# Side chains at the interface of a minibinder and a putative pterin dehydratase

A phenylalanine on one of the target's helices offers its ring at one end of this binding site, beside the edge of a β-strand and a histidine-bearing loop. The target is a putative pterin-4-alpha-carbinolamine dehydratase from Actinomycetes, and its partner is a 76-residue minibinder. All structures here are modeled, and every binding outcome is a prediction drawn from them, not a measurement.

Target sequence: MTDPKQKLTAADVEEAGLGGWQHAGDTIRAEFATGDFATGLHLVTLIGESADAANHHPDVTLTYPSVSVTLSSHDVGGVTSLDIDLARDINRHAEKLGVAPA

Starting binder: SLREKRRLRREKDELLDEIKELLKEAPPRYTIILKAPDPKKGEPKQYLRQIKKAFKDVIPEMKKNRRRLRRANGLQ

Computed backbone of the complex, before any changes:
Amino acid sequence: MTDPKQKLTAADVEEAGLGGWQHAGDTIRAEFATGDFATGLHLVTLIGESADAANHHPDVTLTYPSVSVTLSSHDVGGVTSLDIDLARDINRHAEKLGVAPA
Amino acid sequence: SLREKRRLRREKDELLDEIKELLKEAPPRYTIILKAPDPKKGEPKQYLRQIKKAFKDVIPEMKKNRRRLRRANGLQ
Repeated sequence: MTDPKQKLTAADVEEAGLGGWQHAGDTIRAEFATGDFATGLHLVTLIGESADAANHHPDVTLTYPSVSVTLSSHDVGGVTSLDIDLARDINRHAEKLGVAPA
Repeated sequence: SLREKRRLRREKDELLDEIKELLKEAPPRYTIILKAPDPKKGEPKQYLRQIKKAFKDVIPEMKKNRRRLRRANGLQ
């Protein structure tokens, strides 16, 4: 059982086995090479649905070639299992769209 | 409410379709930034409202850019 309020260490994040996400400071980040803006908009929409369902939200930047996603838990000043779980959902959304993390 | 969520989803999908049509003619020079809601500011919890607003706000700029590109390329 993982406490969602517990700040994870770098080892914990690495052990989570997230493909395409980088742990940097108090955040995890991924960039999805969407290739065109429309695919990026679709991915952002799916991210928003998962974030609202989880009541946990990323910072998202959409530009022409990519969608960049940053997750953290501000209440603990770092990464928690909530961030990891949402990152997994986001990877599944990208996979459905045929997009790999860059 | 469930009816409100369905309406927001429909409206967002309509905006997405319009943006997709606009994108067929030129790559955008736009950045859309979505921020995690700040509970202290009393923002709505539904991130989809931010997405809908961002889509609505970018469309006029995309139409302006399409007109510029059509004029430069001799298209209408």

Each candidate makes one substitution in the template, meaning the best design so far. Residues belong to the binder unless marked as the target's.

## The strand pairing and the target's histidine loop

The first candidate is L34→H. L34 sits in the binder's strand, hydrogen-bonding backbone to backbone with target V60 and resting against that valine. The variant is predicted to bind the target worse. It yields no reliable bound arrangement, so there are no new contacts to read, but a polar ring plausibly makes a poor partner for valine.

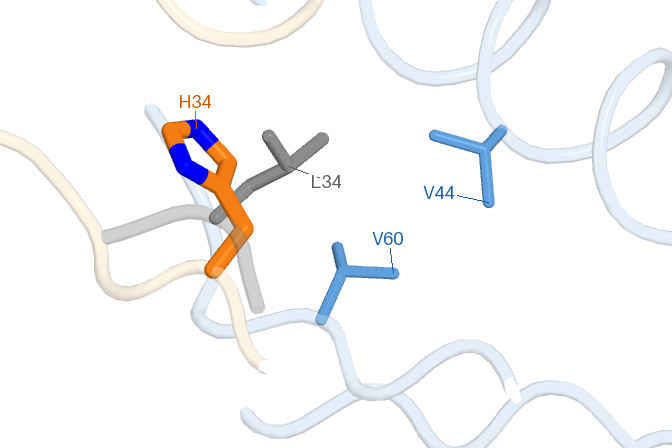
L34→H, with the old side chain in gray, the new one in orange, and target V44 and V60 in blue. In every panel, a dashed line is a polar contact in that particular model; the description keeps to bonds found in a majority of the models.

L34→K trades the same leucine against target V60 for a long, flexible amine. The substitution compromises predicted affinity. Again the model cannot place the binder with confidence, perhaps because a charge is costly to bury on a nonpolar surface.

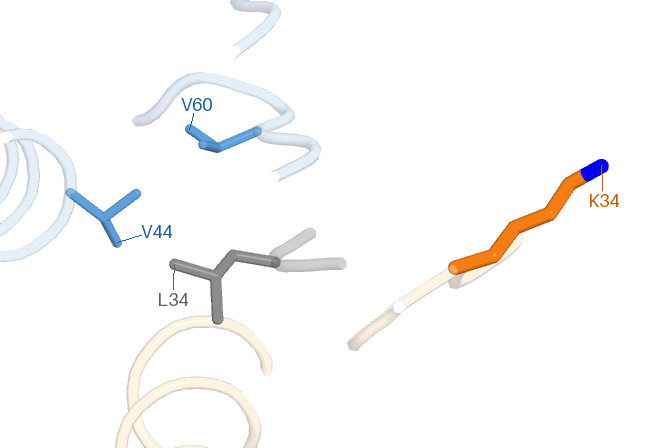
L34→K laid onto the template's pose, near target V44 and V60.

P37→W changes a loop proline that leans on target H57. In the model, it seems unfavorable to binding. No dependable complex emerges. Proline restricts the backbone, so the loop may lose its shape, or tryptophan may simply be too big.

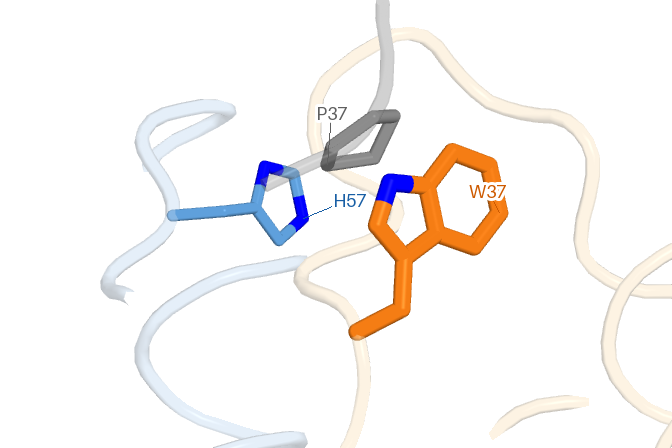
P37→W superimposed on the template's pose, beside target H57.

Y47→A shortens a helix 2 tyrosine that contacts target G48, A51, H57 and P58. Y47 also hydrogen-bonds to the backbone of target P58, and through its own backbone to target D52. In this variant, the computed association is weaker than in the template. The binder's placement is uncertain, but a methyl group is unlikely to replace either the ring's packing or the hydroxyl's hydrogen bond.

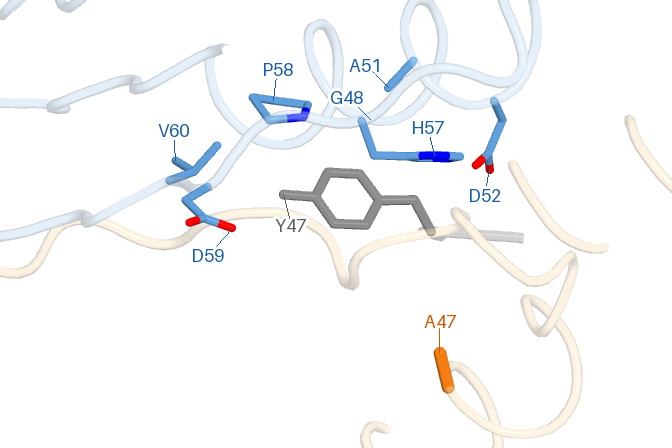
Y47→A laid onto the template's pose, with target G48, A51, D52, H57, P58, D59 and V60.

## The binder's loops and the area around target F37

K45→N alters a loop lysine that only grazes target D52 and N55. This variant is predicted to bind far better, and it becomes the template. N45 makes no lasting contact with the target, while K12 loses its salt bridge to target E49 and Y47 its packing against target A51. The contacts don't explain the gain, although asparagine might suit the backbone turn into helix 2.

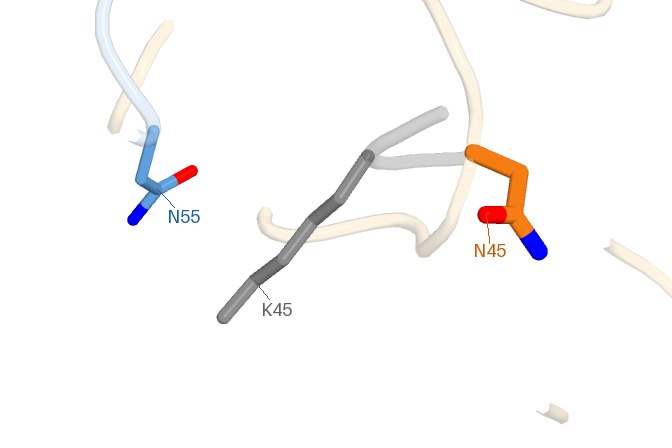
K45→N beside target N55.

P28→G removes a loop proline that lies against target F37. The substitution greatly boosts predicted affinity and joins N45 in the template. G28 merely brushes target Y64, so direct packing is an unlikely cause. Glycine allows backbone angles that proline forbids, which may let its neighbors settle more comfortably.

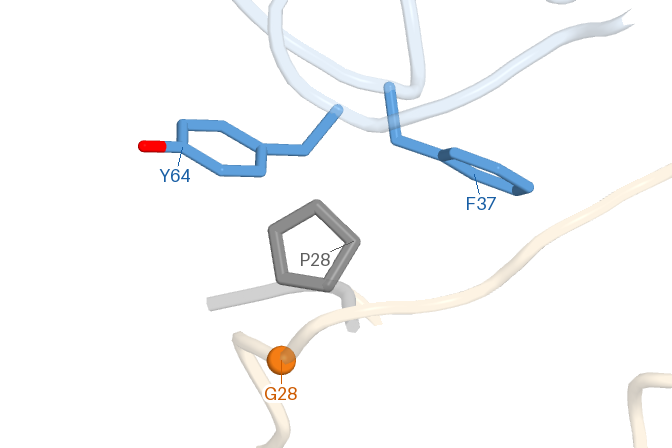
P28→G with target F37 and Y64.

L23→K replaces a helix 1 leucine that touches target F37 and A38. Placed in the template, it appears strongly unfavorable to modeled binding. K23 reaches target F37 but not target A38, and that phenylalanine gains I19 as a partner while losing M62. A charged, unbranched chain probably covers this hydrophobic patch less well.

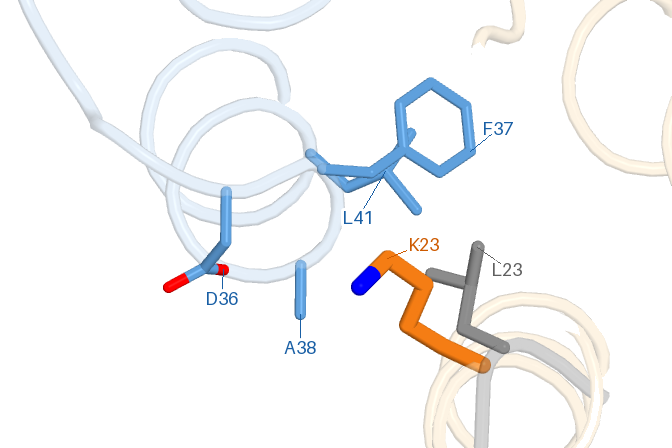
L23→K among target D36, F37, A38 and L41.

## The strand and the neighboring helix 2

L34→I swaps the strand leucine on target V60 for its isomer. Here the predicted interaction is much weaker than in the template. I34 keeps the backbone pairing but no longer packs against the valine, even as Y47 picks up target A51 and I51 picks up target V44. Hydrophobicity alone seems insufficient: isoleucine branches closer to the backbone and may not fill the same space.

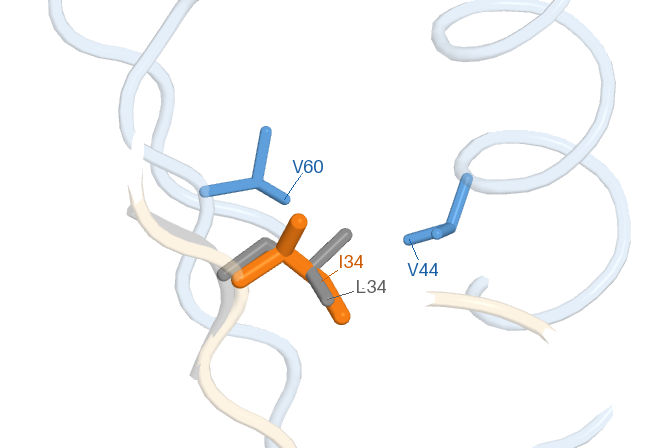
L34→I with target V44 and V60.

F55→L exchanges a helix 2 ring that meets target L41 for a smaller aliphatic group. The variant is expected to bind worse. L55 has no consistent target contact, which suggests it is too short. Changes spread well beyond it: L34 and Y47 gain target V44, for example, while L23 loses target A38 and I32 stops packing against target L62.

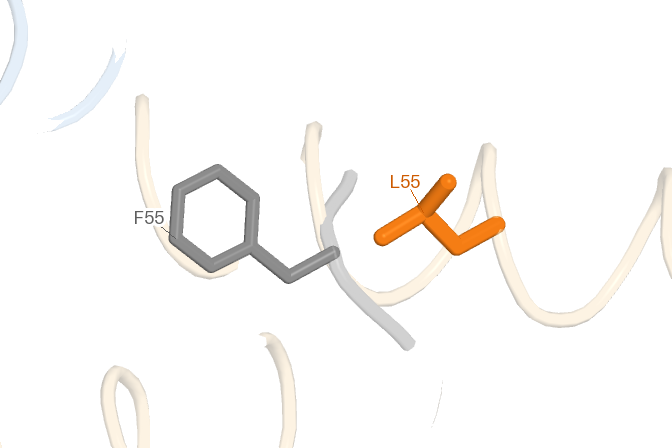
F55→L, with the old binder laid onto the new pose and no target residue close enough to draw.

L34→R puts a guanidinium group where leucine meets target V60. The substitution severely compromises computed affinity. No trustworthy pose results. Taken with histidine, lysine and isoleucine, this suggests the position needs both leucine's nonpolar character and its shape.

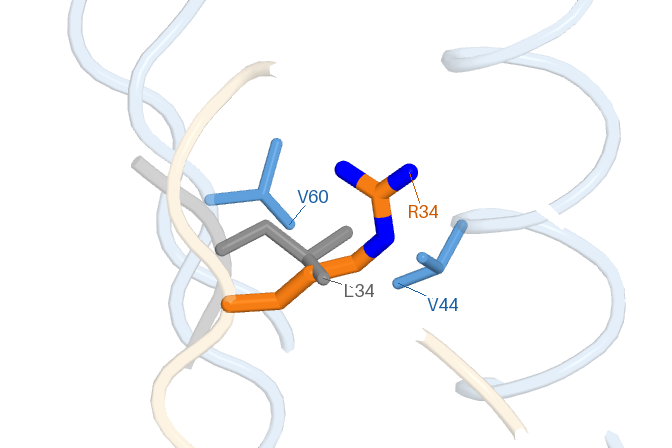
L34→R near target V44 and V60.

## Helix 1 and the loops flanking the strand

A36→L enlarges a loop alanine that nestles against target H57 and hydrogen-bonds through its backbone to target D59. According to the model, it is highly unfavorable to binding. L36 still touches target H57, but the hydrogen bond is gone, and P39 replaces P37 against the histidine. The added bulk probably shifts the loop.

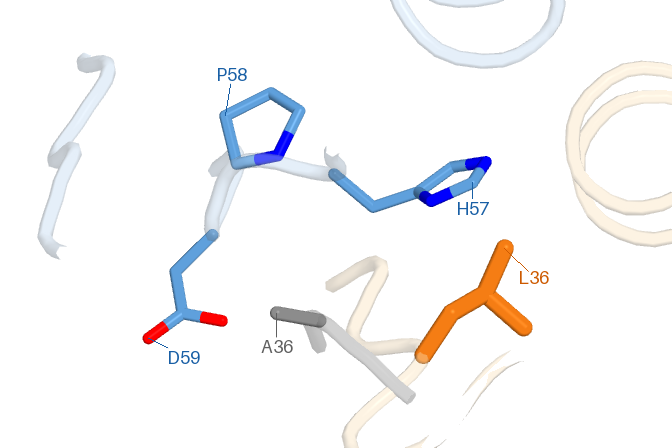
A36→L with target H57, P58 and D59.

K12→H changes a helix 1 lysine that rests on target T45. In this variant, modeled binding is weaker than in the template. Yet H12 keeps that packing and adds a hydrogen bond to the threonine, and A36 and Y47 gain contacts too. These interactions don't account for the decline, a reminder that an extra hydrogen bond need not be a net benefit.

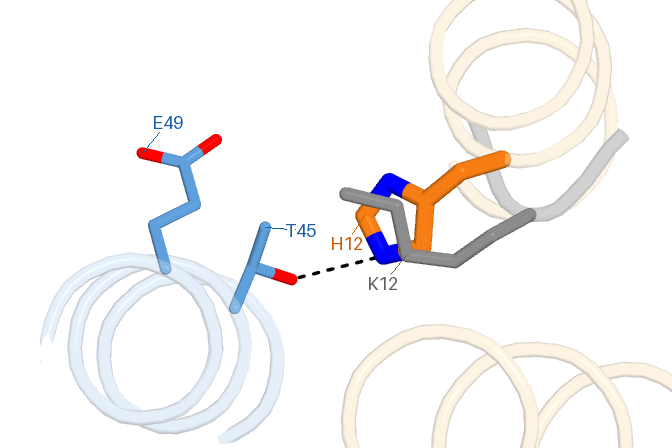
K12→H beside target T45 and E49.

K35→A trims a loop lysine that only skims target P58 and D59. The variant is predicted to bind far worse. A35 still brushes target D59, but L23, Y30 and I32 lose their packing on target A38, F37 and L62 respectively, while L34 and Y47 gain target V44. The lysine may help position the binder, possibly through longer-range attraction to the aspartate.

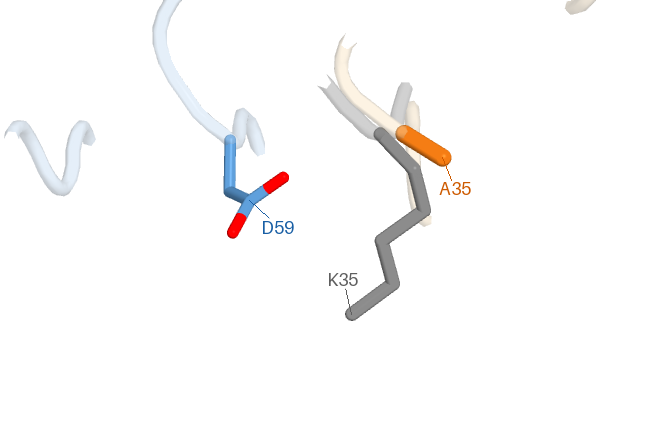
K35→A next to target D59.

Y30→I replaces a loop tyrosine lying against target F37. The substitution sharply reduces predicted affinity. I30 still contacts that ring, although M62 no longer does. An aromatic partner may suit the phenylalanine better, or β-branching may strain the loop.

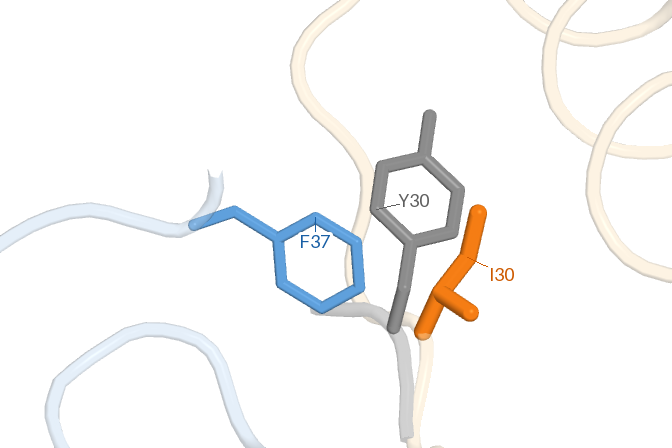
Y30→I beside target F37.

K12→I places a branched hydrocarbon where lysine meets target T45. It seems favorable to predicted binding and is carried into the template. I12 keeps the threonine contact, K5 and R9 now pack against target E49 and T45 respectively, and A36 gains a backbone hydrogen bond with target P58. Meanwhile, L23 loses target A38 and M62 loses target F37. Isoleucine may match threonine's methyl group better than the more polar lysine or histidine does.

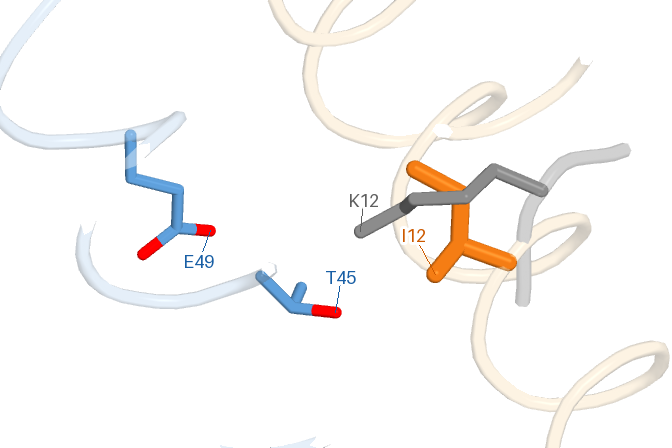
K12→I with target T45 and E49.

T31→L changes the loop threonine just before the strand, which sits against target T63. In this variant, the computed interaction is about as strong as in the template, so T31 stays. L31 makes only glancing contact with target F37, T61, L62 and T63, suggesting that its extra bulk finds little to grip.

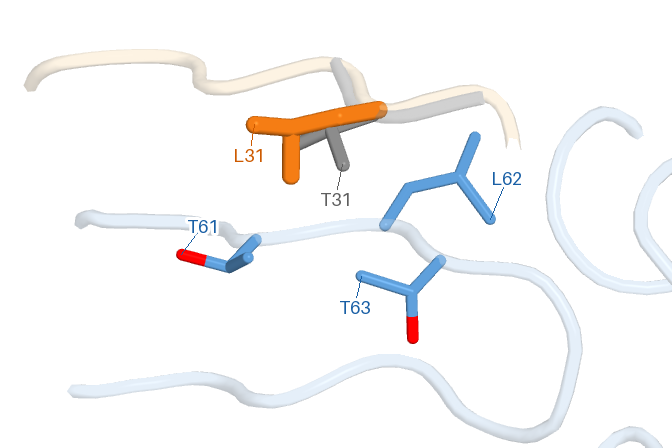
T31→L with target T61, L62 and T63.

## The whole interface

The best design combines K45→N, P28→G and K12→I. Its interface is modeled with confidence, and it is predicted to bind far better than the start.

Final binder: SLREKRRLRREIDELLDEIKELLKEAPGRYTIILKAPDPKKGEPNQYLRQIKKAFKDVIPEMKKNRRRLRRANGLQ

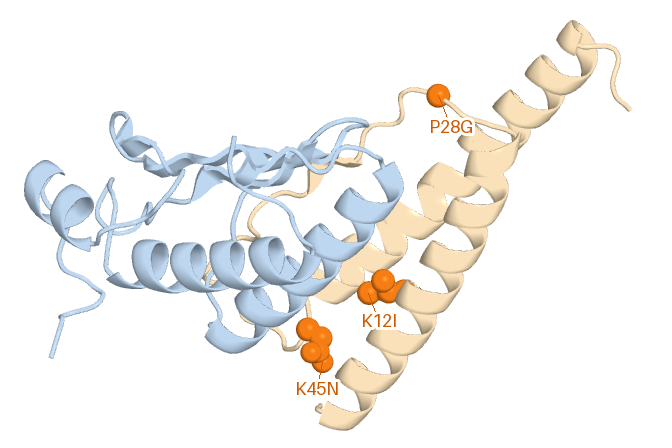
The final complex, with the target in pale blue, the binder in pale orange, and the substitutions K12→I, P28→G and K45→N as orange spheres.

The predictions favor a binder that pairs with the target's strand, using the backbones of I32 and L34 against target L62 and V60. Leucine is preferred at 34 over the polar, positively charged and β-branched alternatives tried. Around target H57, they favor a small A36, a proline at 37 and a tyrosine at 47 that both packs and hydrogen-bonds. Added bulk at 36 or 37 is disfavored, as is trimming K35 despite its slight contact.

Along the target's helix, the models prefer nonpolar surfaces with enough reach: L23 and aromatic Y30 on target F37, F55 on target L41, and I12 on target T45. L16, I19 and I51 also line this face, though no candidate varies them. Lysine at 23, histidine at 12 and smaller aliphatic groups at 30 or 55 all lower predicted binding, while position 31 accepts threonine or leucine. The largest predicted gains come from G28 and N45, which hardly contact the target, so the models appear to reward the loops that position the contact residues as well as the contacts themselves.